Supplementary Note: Stepwise substitutions in a helical minibinder against a DUF2795 domain-containing protein from Micromonospora

The target was a DUF2795 domain-containing protein from Micromonospora; the sequence shown may be one domain of it.

Target sequence: MATLVRQATPTSAHPPPTRAEKTLMTVTRTELAVHVEAAFTTGPATRDRILAHAAGSHARPEIIAVLQALPDKPYPTIRNLWYELGHVPIGS

The binder was a 94-residue minibinder.

Starting design: SRPEKILKILRKIRKILDEGGTEIELRRQWNQLTVLVPLGNETFEKLADAIEEYLKSKKNKKKIAKKIKKLIKKLMKEYKKKYKKELKRAYLNQ

In its modelled pose, the starting design met the target mainly through helix 2, the loop after it and helix 3. On helix 2, binder R27 lay against target T42 and G43, N31 against I78, and V35 against R29 and W82, while T34 packed against R79 and hydrogen-bonded to W82. In the loop, P38 rested on target I90 and L39 on W82 and Y83. On helix 3, binder E45 and E52 formed salt bridges with target R79, E45 also hydrogen-bonded to Y83, and A48 packed against R79. From helix 1, only R2 reached the target, at I90.

Substitutions were tried in sequence, each on the working design, meaning the best found so far. The structures are models, and every effect on binding is a computed judgment, drawn from how a structure prediction model rated the interface, not a measurement.

1. Trial 1 was I24Y, on helix 2. The modelled interaction was about as strong as before, and the working design was kept. Binder I24 had only grazed target T41, whereas Y24 packed against it. The larger aromatic side chain probably explains the fuller contact, but this brought no clear predicted gain.

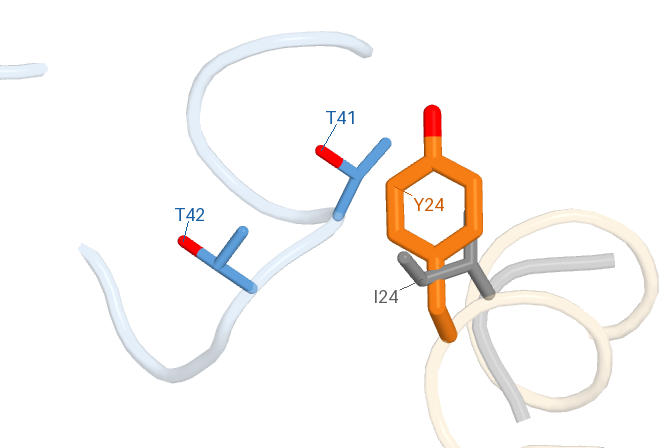
Close-up of I24Y near target T41 and T42, with the old side chain in gray, the new one in orange and the target's residues in blue. The close-ups each come from a single predicted structure, whose polar contacts are dashed; some don't hold up in repeat predictions, and the text doesn't count them.

2. Trial 2 was L36V, near the end of helix 2. Predicted binding was essentially unchanged, and the substitution was not carried forward. Both the leucine and the slightly smaller valine touched target I90 only lightly. With so little contact at stake, a small change in hydrophobic bulk may simply have mattered little.

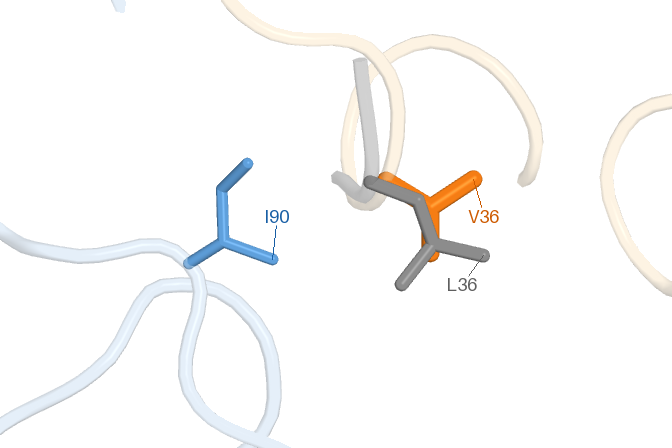
Close-up of L36V beside target I90.

3. Trial 3 was A48D, on helix 3. It was predicted to weaken binding, so alanine stayed. A48 had packed against target R79, but the model did not place D48 reliably. Opposite charges might have been expected to attract here. The loss suggests that a small, uncharged side chain suits this spot better, perhaps because E45 and E52 already paired with R79.

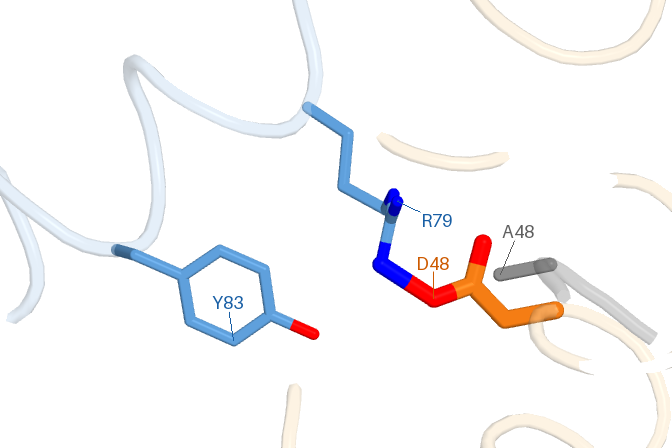
Close-up of A48D near target R79 and Y83.

4. Trial 4 was R27E, on helix 2. The modelled interaction became weaker, and the working design kept its arginine. R27 had lain along target T42 and G43, while E27 had no dependable position. The substitution reversed the charge and shortened the side chain. Either could have cost the contact, and the model does not separate them.

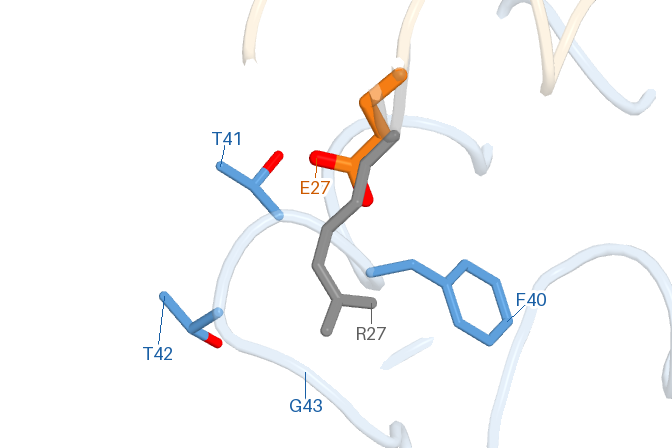
Close-up of R27E near target F40, T41, T42 and G43.

5. Trial 5 was Q32K, on helix 2. It left predicted binding about level, and the working design did not change. Q32 only brushed target E37, and so did K32. Lysine's positive charge could in principle attract the glutamate, but no salt bridge appeared in the model, which fits the flat outcome.

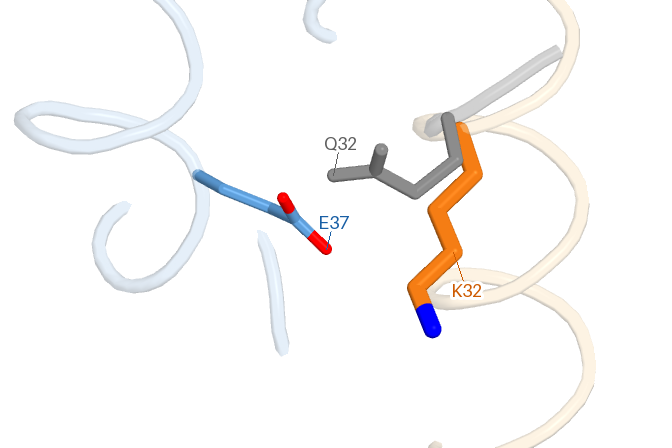
Close-up of Q32K beside target E37.

6. Trial 6 was V35A, on helix 2. It was predicted to strengthen binding and was carried forward. The smaller alanine still packed against target R29 and W82. Elsewhere, binder D49 gained a salt bridge with R79 and E52 packed against T77, while T34 lost its packing on R79 and its backbone hydrogen bond to W82. The new charge pairing may have outweighed those losses.

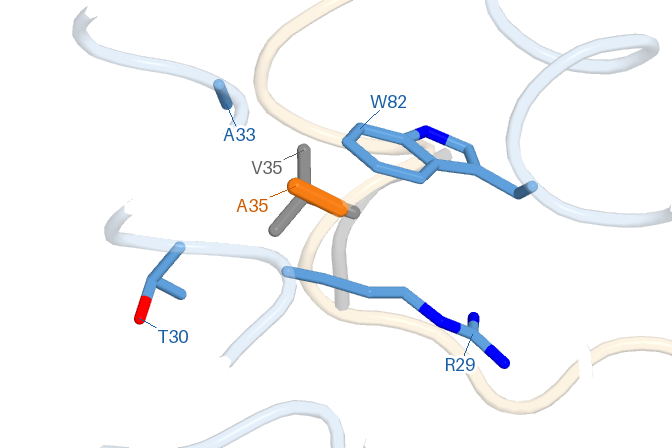
Close-up of V35A near target R29, T30, A33 and W82.

7. Trial 7 was L39I, in the loop after helix 2. The modelled interaction became far weaker, and leucine was retained. Isoleucine still packed against target W82 and Y83, and binder R27 even gained a hydrogen bond to the backbone of T41. The listed contacts therefore do not explain the large drop. As the two side chains match in size and polarity, the site may be sensitive to side-chain shape.

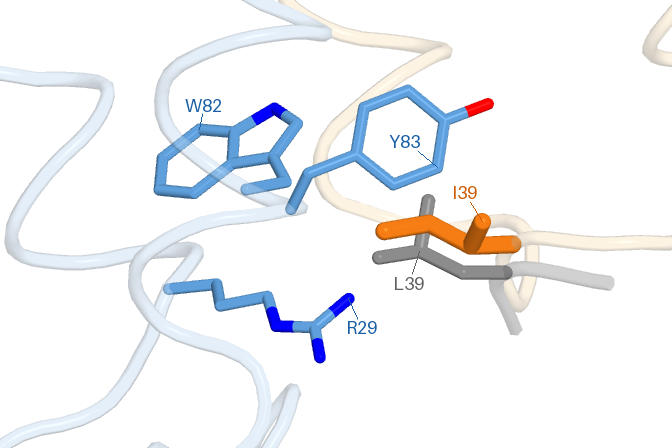
Close-up of L39I near target R29, W82 and Y83.

8. Trial 8 was A35I/L39M, pairing a helix 2 position with the loop. Together the substitutions were predicted to weaken binding greatly, and neither was kept. I35 added packing on target A33, but M39 kept only Y83 and lost W82. R27 and N31 gained hydrogen bonds to the backbones of P76 and I78, and W30 packed against T77. D49 lost its salt bridge with R79, and E52 its packing on T77. The lost charge pairing may have contributed, but the two substitutions cannot be judged separately.

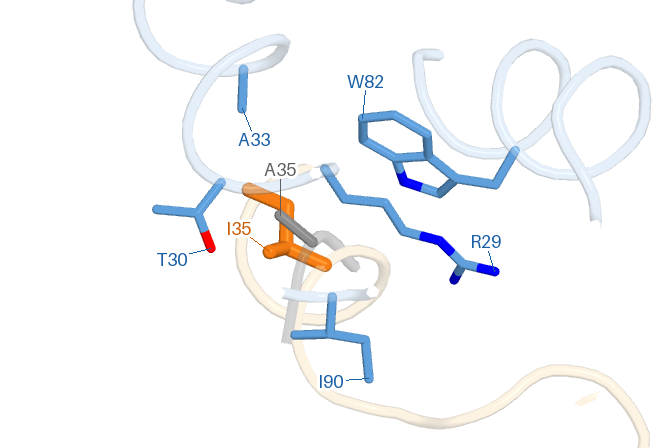
Close-up of A35I near target R29, T30, A33, W82 and I90.

9. Trial 9 was N31Y/L39W, again joining helix 2 and the loop. Predicted binding fell sharply, and the working design stayed as it was. N31 had packed against target I78 and L39 against W82 and Y83, but neither new aromatic side chain was placed with confidence. Their greater bulk may have been hard to accommodate. Which one did more harm is unknown.

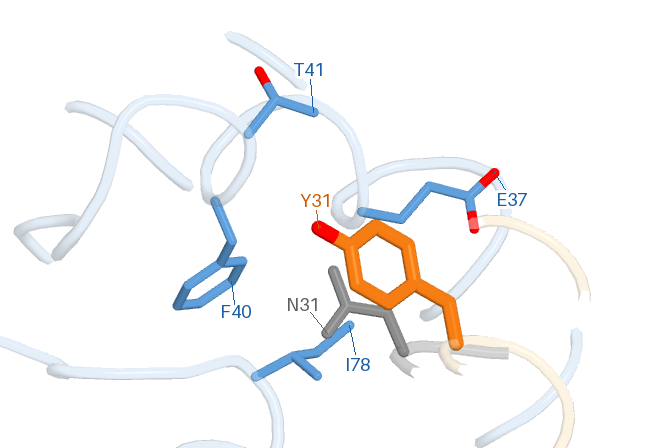
Close-up of N31Y near target E37, F40, T41 and I78.

10. Trial 10 was R27Y/L36M, both on helix 2. The pair was predicted to weaken binding and was not carried forward. R27 had packed against target T41 and T42; Y27 instead packed against F40 and hydrogen-bonded to its backbone. M36 kept the light contacts of L36 with T30 and I90. On helix 1, R2 gained packing on I90 and a hydrogen bond to the backbone of G91. These gains did not bring a better prediction, and the contacts do not show why.

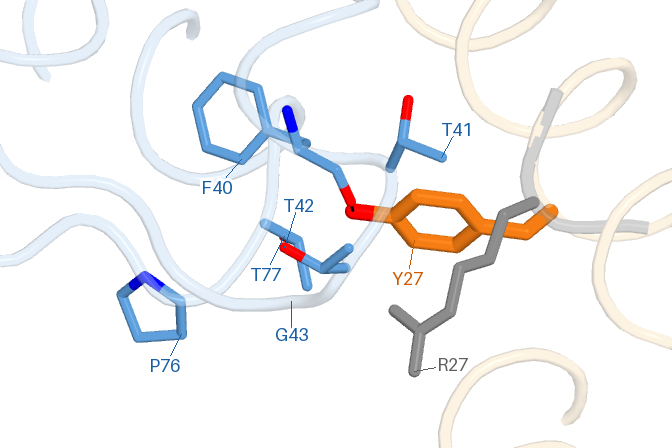
Close-up of R27Y near target F40, T41, T42, G43, P76 and T77.

11. Trial 11 was W30Y, on helix 2. The modelled interaction grew stronger, and tyrosine entered the working design. W30 had made no lasting contact with the target, while Y30 lightly touched R79. Binder R27 also gained a hydrogen bond to the backbone of T41. Tyrosine keeps an aromatic ring but is smaller and more polar than tryptophan, which may suit this position, though such slight contact is thin evidence.

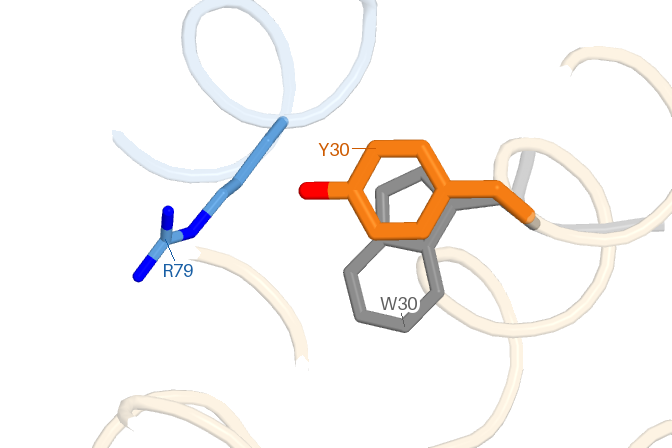
Close-up of W30Y near target R79.

12. Trial 12 was Q32N, on helix 2. It was predicted to weaken binding, and glutamine remained. In the working design Q32 now hydrogen-bonded to target E37, whereas N32 merely grazed it. Asparagine carries the same amide on a shorter side chain, so reduced reach is a likely reason. Binder A35 also lost its packing on R29.

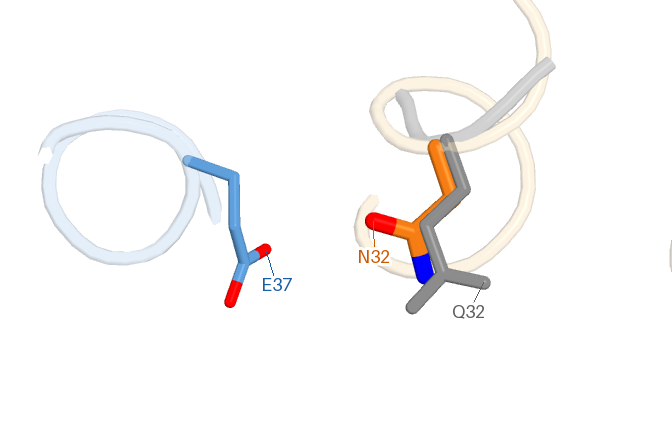
Close-up of Q32N beside target E37.

13. Trial 13 was E45D, on helix 3. Predicted binding weakened, and the working design kept glutamate. D45 held the salt bridge with target R79 but lost the hydrogen bond to Y83. The charge was unchanged, so the shorter side chain probably cost that second contact. New packing of binder T34 on I78 did not make up for it.

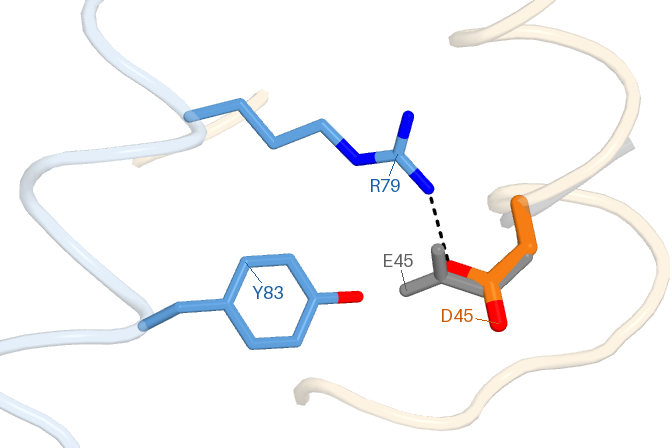
Close-up of E45D near target R79 and Y83.

14. Trial 14 was K8E, on helix 1. The modelled interaction held about steady, and the working design was unchanged. Neither K8 nor E8 made lasting contact with the target, which fits a small effect even from a reversed charge. Binder A35 lost its packing on R29, without a clear predicted penalty.

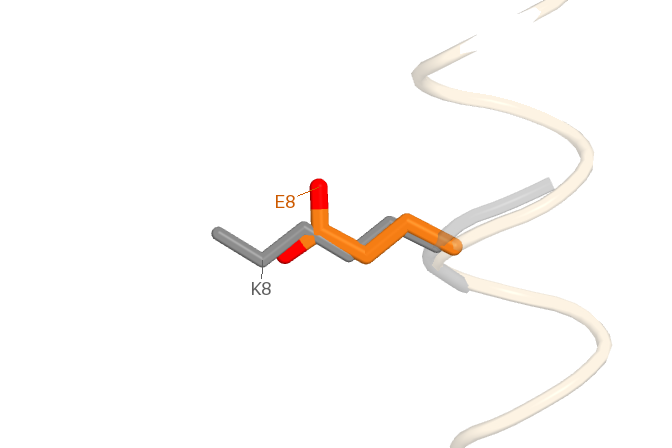
Close-up of K8E, with no target residue close enough to be drawn.

15. Trial 15 was I6V, also on helix 1. It made no clear difference to predicted binding and was not adopted. Both side chains are hydrophobic, and neither met the target. Binder R2 gained a hydrogen bond to the backbone of G91, but that was not matched by a clear improvement.

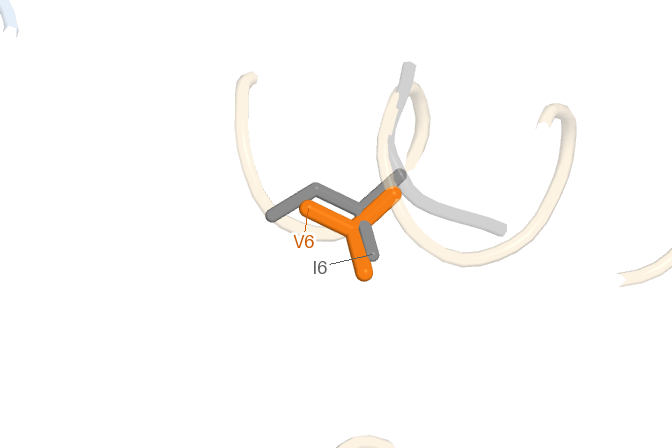
Close-up of I6V, with no target residue close enough to be drawn.

16. Trial 16 was P3Y/A35V, on helices 1 and 2. Together they were predicted to strengthen binding, and both were carried forward. Y3, like P3, made no lasting target contact. V35, a return to the starting residue, packed against target R29, T30, A33 and W82, where A35 had reached only R29 and W82. Binder N31 gained packing on E37, while V37 lost a backbone hydrogen bond to R29. Valine's larger hydrophobic surface may have helped, but the share due to P3Y is unknown.

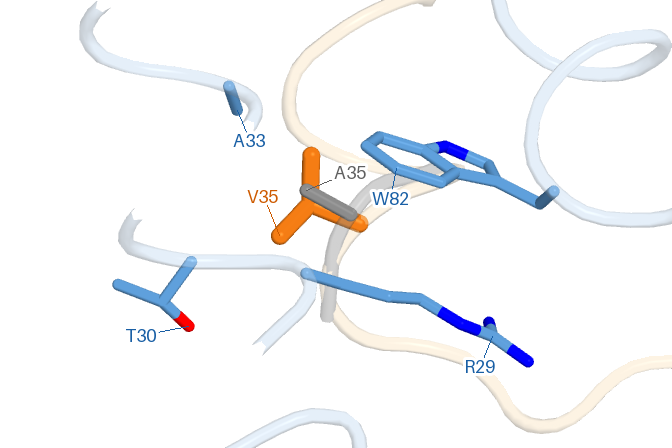
Close-up of A35V near target R29, T30, A33 and W82.

17. Trial 17 was L39A, in the loop. The modelled interaction weakened, and leucine stayed. L39 had packed against target R29, W82 and Y83, whereas A39 just touched Y83. Binder V35 also lost its packing on A33. The small alanine probably offered too little hydrophobic surface to fill leucine's place.

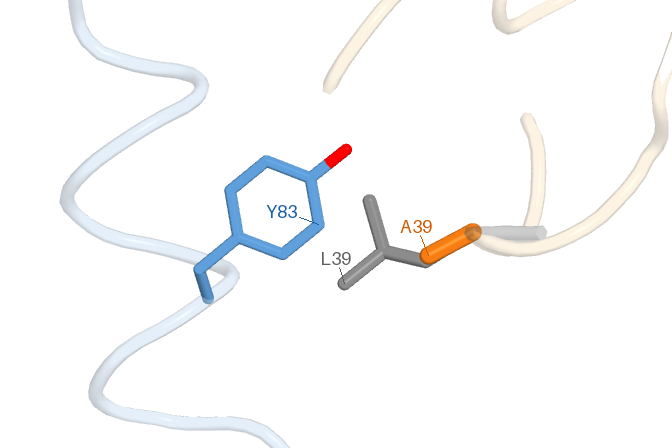
Close-up of L39A near target Y83, with the old binder laid onto the new pose.

18. Trial 18 was Q32L/L39D, on helix 2 and in the loop. The pair was predicted to weaken binding, and the working design was left alone. L32 lost both the hydrogen bond to target E37 and the packing on it. D39 formed a salt bridge with R29 but gave up the packing on W82 and Y83. T34 regained packing on R79. One new charge pair may not have repaid the lost contacts, though the two substitutions cannot be weighed apart.

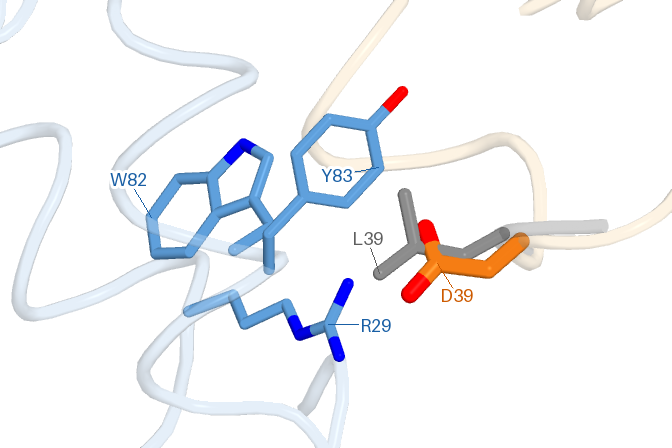
Close-up of L39D near target R29, W82 and Y83.

19. Trial 19 was R27N, on helix 2. Predicted binding stayed much the same, and arginine was kept. R27 had packed against target T41, T42 and G43; N27 instead hydrogen-bonded to the backbones of F40 and T41. The polar contacts may have offset the packing lost with the longer side chain.

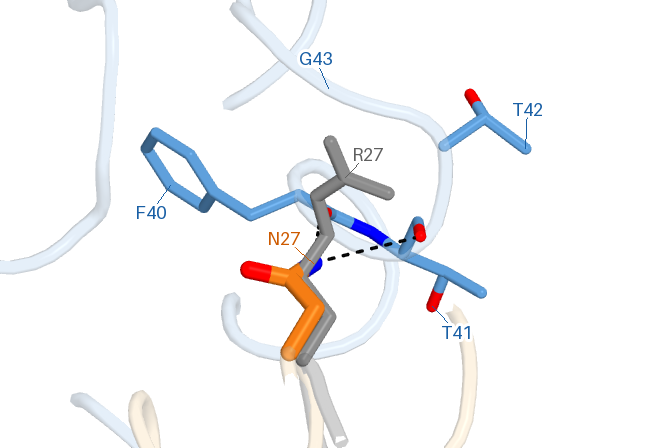
Close-up of R27N near target F40, T41, T42 and G43.

The best design overall was the one carried forward from trial 16. It differed from the starting design by P3Y and W30Y, with valine again at position 35, and its predicted binding was far stronger.

Final design: SRYEKILKILRKIRKILDEGGTEIELRRQYNQLTVLVPLGNETFEKLADAIEEYLKSKKNKKKIAKKIKKLIKKLMKEYKKKYKKELKRAYLNQ

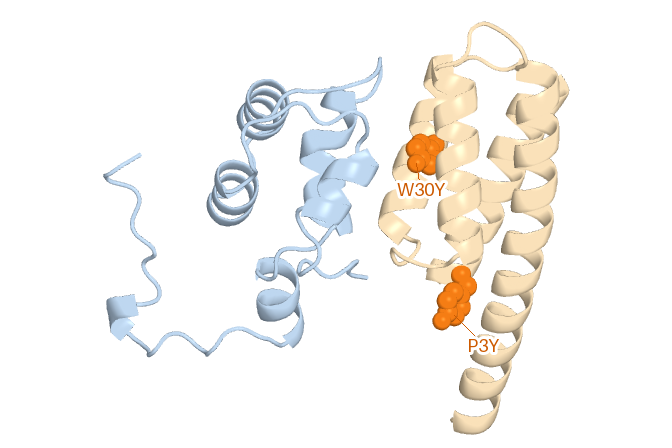
The whole final complex, with the target in pale blue, the binder in pale orange and the side chains that differ from the start shown as orange spheres.

What this target wants from a binder

The predictions favored a hydrophobic core flanked by polar and charged contacts. At its center, binder L39 met target R29, W82 and Y83. Every replacement tried there was predicted to be worse, although only isoleucine and alanine were tested alone. Position 35 favored a modest hydrophobic side chain: alanine and valine each appeared in improved designs, while isoleucine was tried only alongside L39M, so its own effect is unsettled.

Around target R79, the predictions favored acidic side chains at binder positions 45, 49 and 52, with small A48 between them. E45 was preferred to the shorter aspartate, and an added acid at 48 was unfavorable. At position 32, glutamine suited target E37 better than asparagine once its hydrogen bond had formed; lysine was neutral when tested before that. Position 27 accepted arginine or asparagine near target T41, but glutamate was unfavorable, and tyrosine was doubtful because it came with L36M.

Y30 was favored over tryptophan despite its slight contact. Y3 remains a tentative choice, since it was tested only with A35V. The predictions advise against disturbing L39, placing an acid at 27 or 48, or shortening Q32 or E45. They also caution that a new contact does not by itself mean stronger predicted binding.